User: The target is the chemotaxis protein CheW from Leptospira, possibly just one domain of it, and the starting design is a 78-residue minibinder. How does it sit?

Target: MTSFDNRQYLESLEADKTTESQKEYLTFNVEEEIFGIDILKIHEILKPVPITRIPNGDDYILGVINLRGEIIPILDLKQVFGIGYSDIMPSTRIIVVVHEDKRAGILVDTVRQVVKIQFDKVSKATDDLSLNYSSLIESVSQADETLILNLNLSVLINFEQEVI

Starting design: GITVTIESAFLDDDNELYVLADVEDDDDDDDERMILVRFDLNDGNSAKVIFSDDFDDDLDEILSILSDFVPEYLEYLQ

Predicted starting complex, target first:
Amino acid sequence: MTSFDNRQYLESLEADKTTESQKEYLTFNVEEEIFGIDILKIHEILKPVPITRIPNGDDYILGVINLRGEIIPILDLKQVFGIGYSDIMPSTRIIVVVHEDKRAGILVDTVRQVVKIQFDKVSKATDDLSLNYSSLIESVSQADETLILNLNLSVLINFEQEVI
Amino acid sequence: GITVTIESAFLDDDNELYVLADVEDDDDDDDERMILVRFDLNDGNSAKVIFSDDFDDDLDEILSILSDFVPEYLEYLQ
Repeated sequence: MTSFDNRQYLESLEADKTTESQKEYLTFNVEEEIFGIDILKIHEILKPVPITRIPNGDDYILGVINLRGEIIPILDLKQVFGIGYSDIMPSTRIIVVVHEDKRAGILVDTVRQVVKIQFDKVSKATDDLSLNYSSLIESVSQADETLILNLNLSVLINFEQEVI
Repeated sequence: GITVTIESAFLDDDNELYVLADVEDDDDDDDERMILVRFDLNDGNSAKVIFSDDFDDDLDEILSILSDFVPEYLEYLQ
């Protein structure tokens, strides 16, 4: 009987578990930071269309767009993070996300690439991030030399819901 | 027609190639949306649209253009 390395077999089983929890993130910039969103939560990415301003809305809500009959609120992530106001530039995109059947558009400075992150490269976000918006970050990922701040869509979408 | 511009490509360790592209209707510059397609290089470069699958009549042309990009990108990596 050939002797199998049971440790390697057990490590293979554990790898299968981490593979099931792996995520693909779309990365994008807001200022100098790189953020991530689970690609399964993305409905659409589009070039900025005219945004209809909402009277009496919070500052972080730029307004709404009509996306094929659906009214989508547009959030300015710089204002959500308390670090400024976004300018519309040729590279600017709106990422329309979906969480629990709610939709919101997120205005970002530029869209980057998809990355696939192994579970052991993902750390839960803590208050030790030393950022004003650490509660809006669910996890931190590292892809090669790049640190990616993964957005907590549950907090972000409910942040918008409290306004409406 | 349509214009497809590759924004980025990423080949993961499982031989899945993610291609993110801008799709523009040549008649309307304001109608620019992105498409994300995953190609499984272990399965004959089979394509799966991750988001924006509502291009209707144009989808086959978009996928054909992106599929032609796959061998060019793989050759670039060498």

Model: All structures and binding outcomes here are computational predictions, and none has been measured. The binder lays its four strands against a site made mostly of target strands. Binder F10, Y18, M34, L36, I50 and F51 cover a nonpolar patch of target I39, I42, I45, V114 and V115. Around it, binder D12, D14 and E16 pair with target K116, D22 with target R93, and D54 with target R68. This design is the first incumbent, the best so far, on which each variant is built and against which it is judged.

User: What happens with the binder mutations S8A, E32T and F51W?

Model: Computed binding goes down sharply. In the incumbent, S8 hydrogen-bonds to the backbone of target R112, E32 pairs backbones with target K47, and F51 rests on target I42 and I45. Tryptophan may be too bulky there, but the variant cannot be placed reliably, so its contacts are unknown.

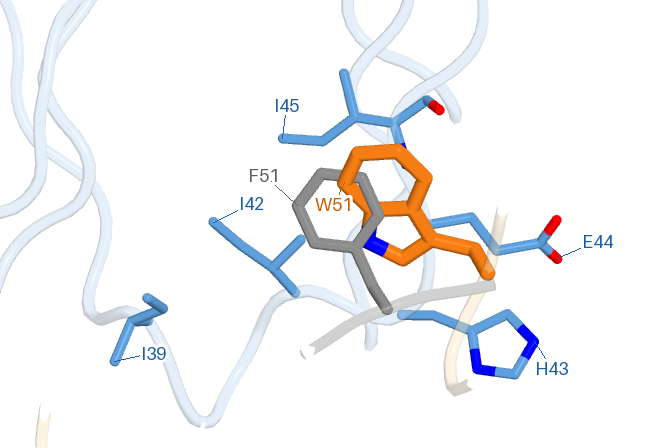
F51W near target I39, I42 and I45, with the old side chain gray, the new one orange and target residues blue. Each close-up shows one of several predicted models, with close polar atoms joined by dashes; the text goes by what most predictions agree on, which may be fewer bonds.

User: And S8E with Y18F?

Model: This is expected to be a much weaker binder. Both mutations remove a hydroxyl from a hydrogen-bonding residue: S8 bonded to target R112, and Y18 to target E24. Those losses may matter, though no dependable bound structure emerges to confirm it.

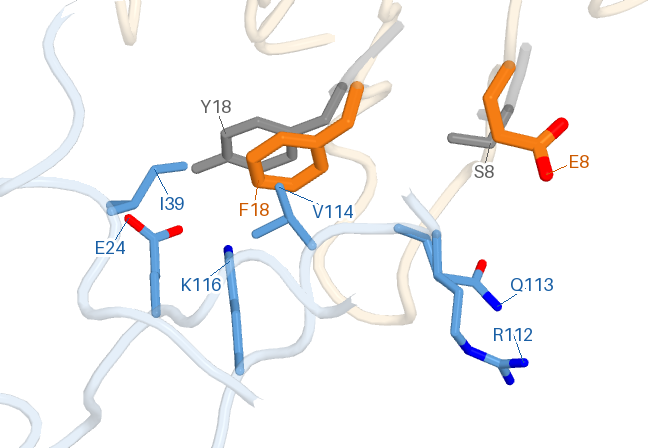
Y18F and S8E with target E24, R112, Q113 and V114.

User: What about E32Q, F51I and D54N?

Model: They are predicted to impair binding severely. D54N removes the charge that paired with target R68, while the others alter the residues against target K47 and I45. The docking is uncertain, so no single mutation can be blamed.

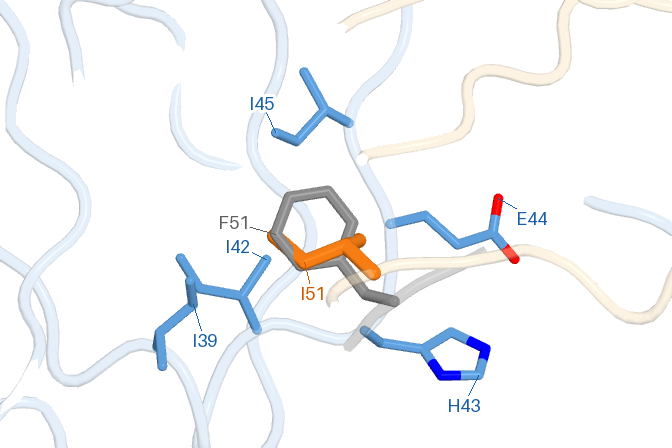
F51I beside target I42, E44 and I45.

User: How do E32W and F51K fare?

Model: Computed binding falls steeply, without a trustworthy arrangement on the target. Lysine brings a charge to where F51 met target I42 and I45, plausibly a poor match, and tryptophan adds bulk to the loop beside target K47.

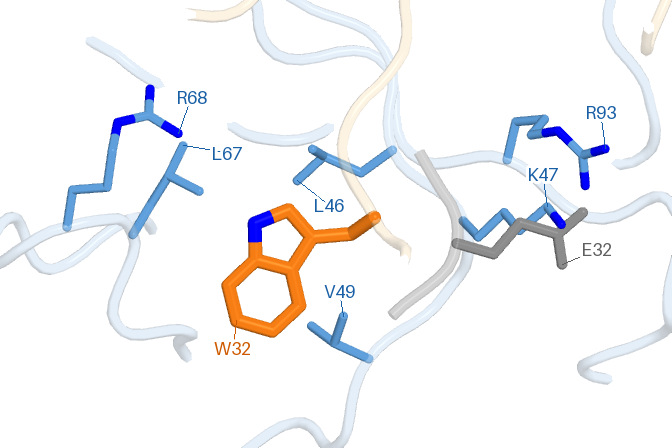
E32W near target K47, V49 and R68.

User: Suppose F51W is paired with D22Q.

Model: A far weaker binder is expected, again with uncertain placement. Glutamine cannot keep the salt bridge from D22 to target R93. Both variants containing W51 do badly, which casts suspicion on it without isolating it.

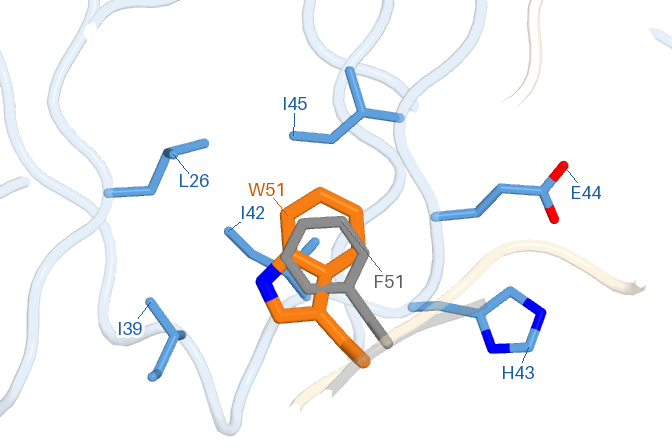
F51W near target I39, I42 and I45, with the variant laid onto the earlier design's pose.

User: What do F10N, E32P and F51V do?

Model: Computed binding goes up, and this becomes the incumbent. N10 trades nonpolar contact with target V114 and V115 for a hydrogen bond to the V114 backbone and contact with target Q113. P32 loses the backbone bond to target K47 but nestles against it and target V49. The smaller V51 keeps target I42 and I45 and adds E44. Binder E7 also gains a salt bridge to target R93, and D22 one to target K47. The fit may be closer overall, but the mutations share the credit.

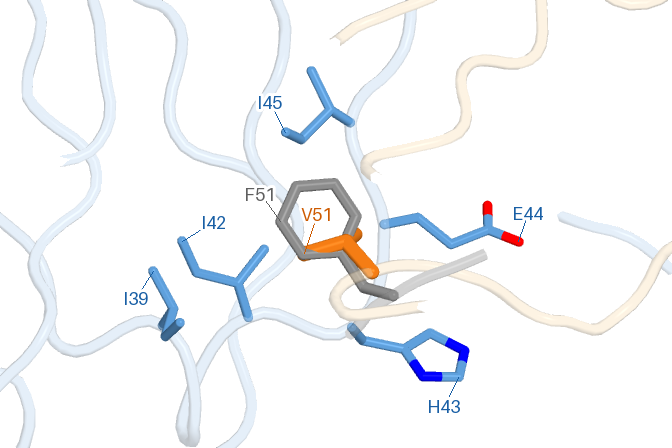
F51V with target I42, E44 and I45.

User: From there, what about L20I, L36K and R38T?

Model: The prediction is a large drop in binding, with no reliable bound structure. L36 lay against target V114, a nonpolar setting that probably disfavors lysine. R38T removes a salt bridge to target E24, while L20 had only grazed target I45 and V111.

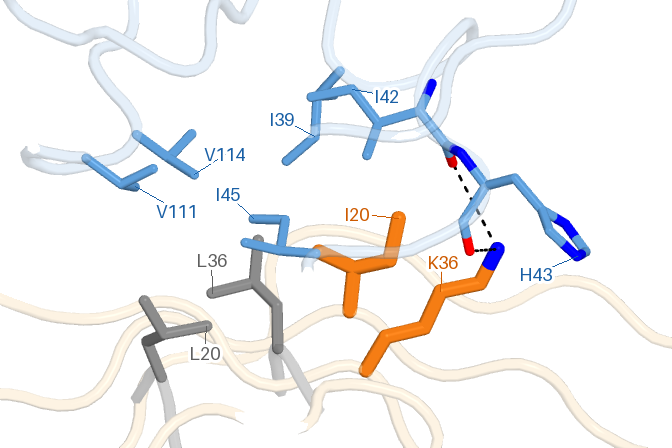
L36K and L20I among target I39, I45, V111 and V114.

User: And D14W, E16D and Y18E?

Model: These are predicted to impair binding. W14 leans on target K116 where D14 formed a salt bridge, though D16 keeps its own. E18 gains a bond to the backbone of target V114, but puts a negative charge near target E24, to which tyrosine hydrogen-bonded. That repulsion may contribute.

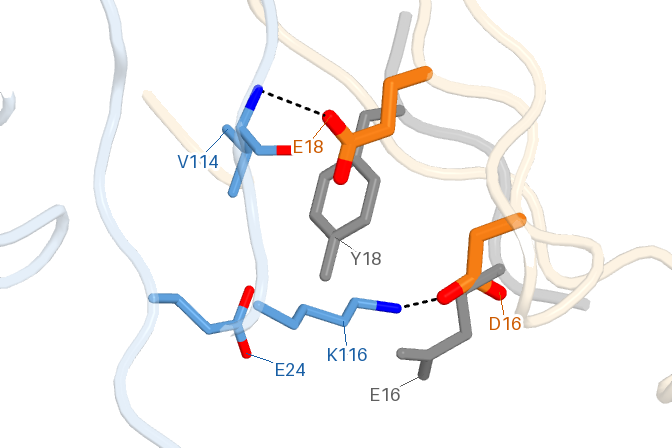
Y18E and E16D with target E24, V114 and K116.

User: How does the combination of N10T, E16N and I50L do?

Model: Computed binding goes down. T10 still meets target Q113 but loses the bond to the target V114 backbone, and neutral N16 gives up the salt bridge to target K116. L50 rests on target I39 as isoleucine did, so the polar losses are the likelier cause.

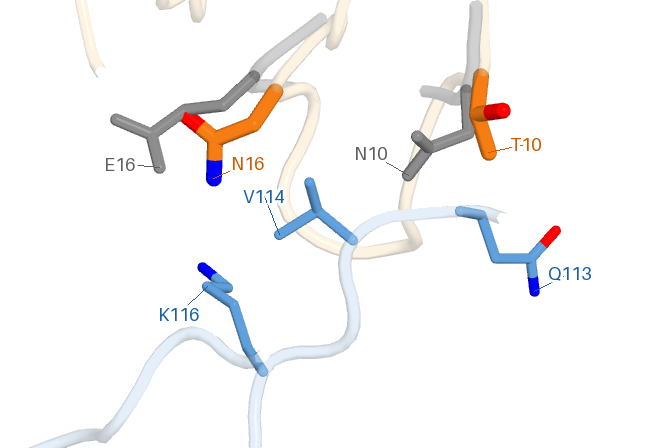
N10T and E16N beside target Q113, V114 and K116.

User: What follows from E7V, E16D and R33A?

Model: The variant is expected to bind much more weakly. V7 forfeits the salt bridges from E7 to target K47 and R93, and binder D54 loses its bridge to target R68. D16 still pairs with target K116. A33 removes a positive charge near target R68, but any relief seems outweighed.

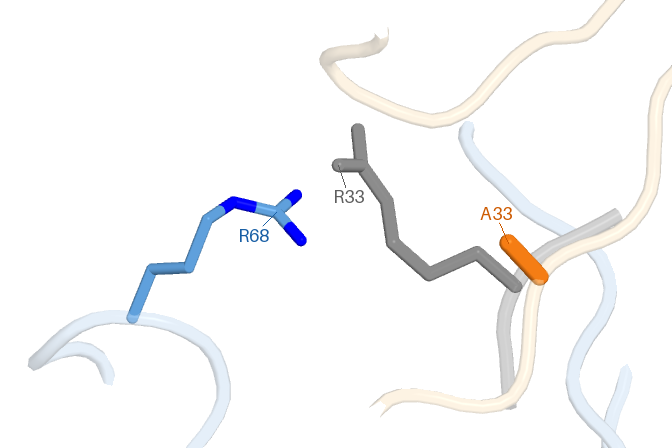
R33A and target R68.

User: What about E7D with I50L?

Model: This pair is predicted to improve binding and is carried forward. The shorter D7 keeps the salt bridge to target R93 but not K47, and L50 stays on target I39. Binder R38 settles against target E24, while M34 loses its backbone bond to target I45. These contacts do not clearly explain the gain.

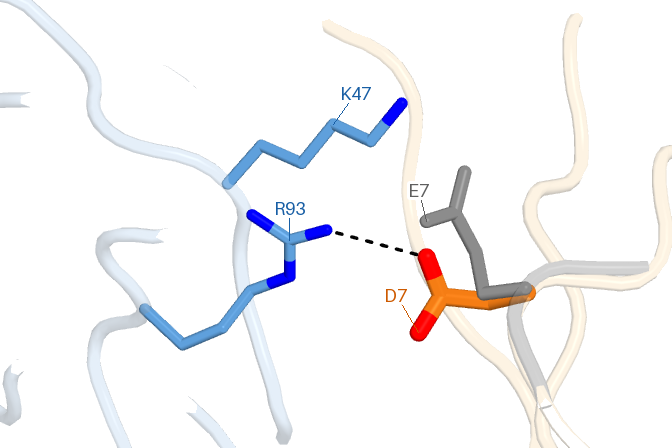
E7D with target K47 and R93.

User: And D14L, R33T and L36N?

Model: Computed binding drops a long way, and the binder shifts on the target. L14 loses the salt bridge to target K116, and T33 the one to target E44. N36 hydrogen-bonds to the backbone of target R112 and V114, but binder N10 loses its bond to V114. New hydrogen bonds apparently cannot make up for the disturbance.

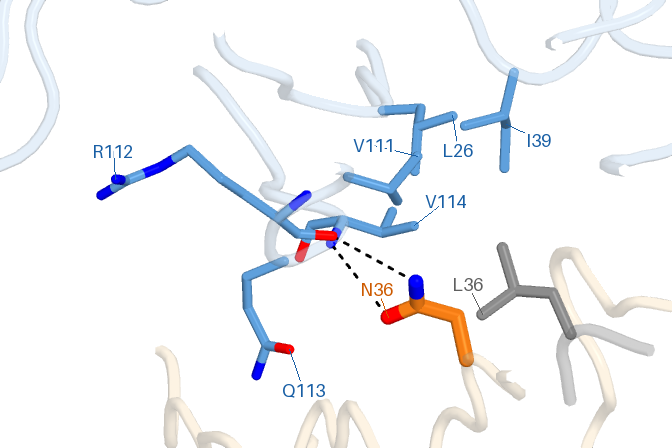
L36N near target I39, R112 and V114.

User: What is the effect of E16R and D54F?

Model: A weaker binder is expected. Reversing the charge at position 16 ends the repulsion with target E24 but sacrifices the salt bridge to target K116, probably a poor trade. D54 only brushed target R68, and F54 finds no lasting partner.

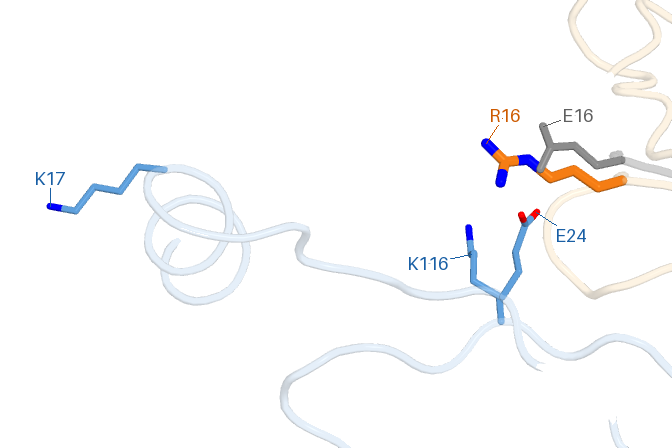
E16R with target K17, E24 and K116.

User: How about S8E, E16A and V51T?

Model: Together they are predicted to impair binding. Position 8 makes no persistent contact before or after. A16 loses the bridge to target K116, and T51, shaped like valine but polar, only skims target I42, E44 and I45. Either loss could outweigh a new backbone bond between binder S52 and target H43.

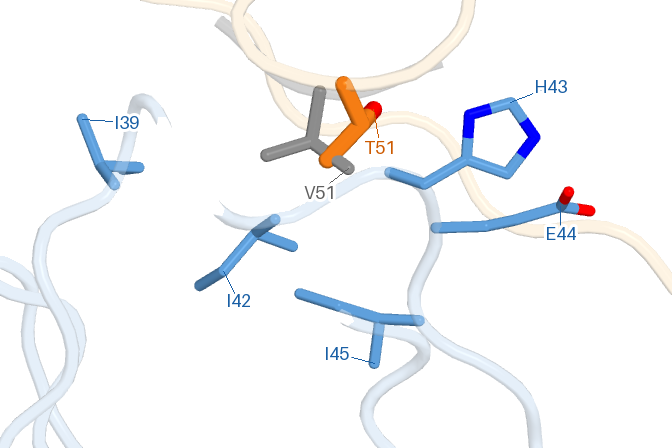
V51T beside target I42, H43, E44 and I45.

User: What do S8V, D53P and Y76R give?

Model: Computed binding rises, making this the incumbent. V8 lightly touches target V111, R112 and Q113, and P53 sits against target E44, where serine and aspartate had no stable contacts. Binder L20 now meets target V111, although R33 loses its bridge to target E44. Helix position 76 stays out of contact. Added nonpolar contact is a plausible explanation, though no mutation is isolated.

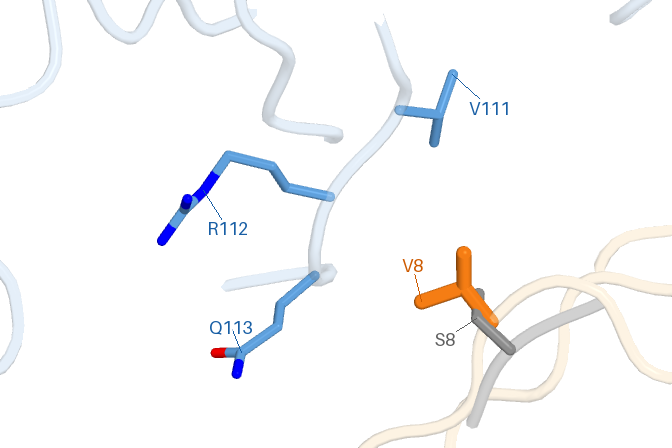
S8V with target V111, R112 and Q113.

User: And V8H, L20M and P53R?

Model: This is expected to be a weaker binder. H8 hydrogen-bonds to the backbone of target R112, and M20 reaches target I45 as well as V111. R53 keeps contact with target E44 but presses a positive charge against target R68, which may cancel those additions.

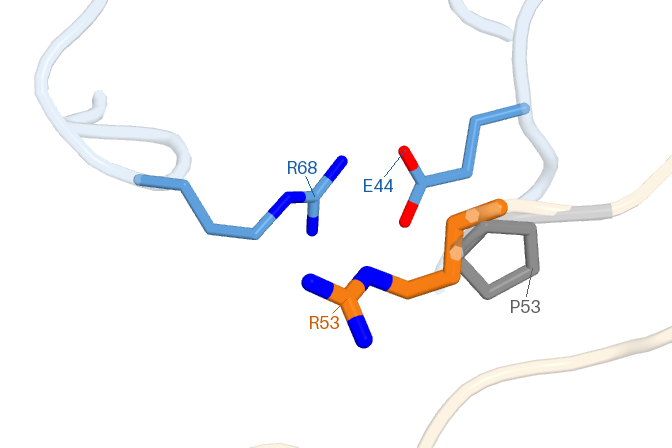
P53R with target E44 and R68.

User: What happens with L20I, D31E and D56G?

Model: Computed binding is about unchanged, so the incumbent stays. I20 sits more loosely on target V111 than leucine, E31 just brushes target V49, and position 56 remains out of contact. This suggests L20I was not the main trouble when it accompanied L36K and R38T.

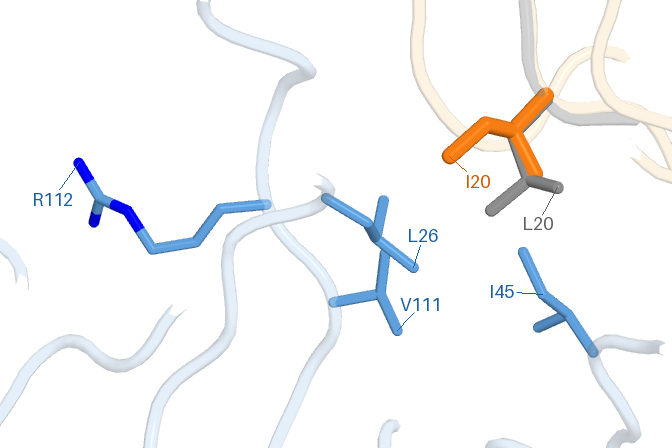
L20I among target L26, I45, V111 and R112.

User: What about D31E with S52G?

Model: Predicted binding holds roughly level, and neither mutation is kept. Position 31 has no lasting target contact with either acid, and G52 grazes target H43 as serine did. Both loop positions seem peripheral.

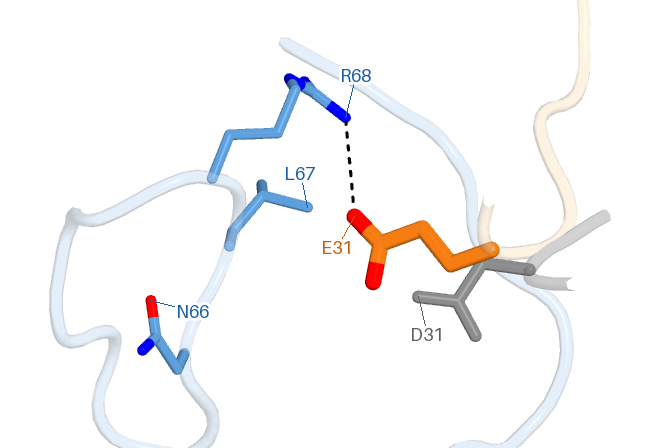
D31E near target N66, L67 and R68.

User: Which design comes out best overall?

Model: The one carrying E7D, S8V, F10N, E32P, I50L, F51V, D53P and Y76R. It is expected to be a far stronger binder than the start, and its interface is modelled with confidence.

Final design: GITVTIDVANLDDDNELYVLADVEDDDDDDDPRMILVRFDLNDGNSAKVLVSPDFDDDLDEILSILSDFVPEYLERLQ

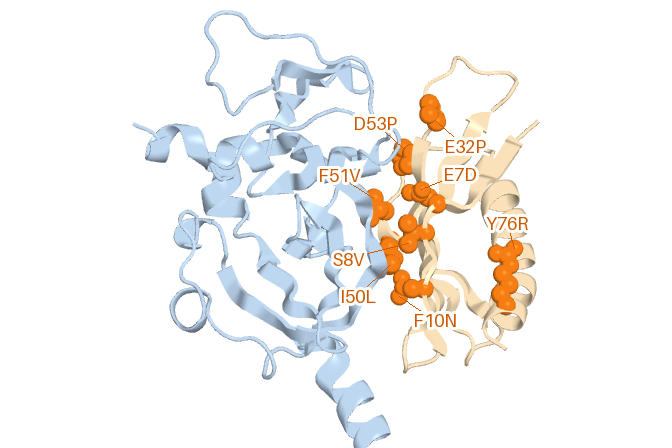
The whole final complex, with the target pale blue, the binder pale orange and side chains that differ from the start as orange spheres.

User: So what does this target want from a binder?

Model: The predictions favor a nonpolar center of modest-sized side chains: binder L20 on target V111, M34 on target I45 and L46, L36 on target I39 and V114, L50 on target I39, and V51 on target I42 and E44. Proline suits loop positions 32 and 53. For hydrogen bonds, they favor binder N10 to the target V114 backbone and Y18 to target E24.

Around the rim, they favor complementary charges: acids at binder positions 12, 14 and 16 for target K116, at 7 for target R93 and at 22 for target K47, with binder R38 facing target E24.

Since mutations always came in groups, the cautions are inferences. The predictions argue against removing those acids, putting polar residues at 36 or bulky or polar ones at 51, placing an acid at 18 beside target E24, or adding a positive charge at 53 beside target R68.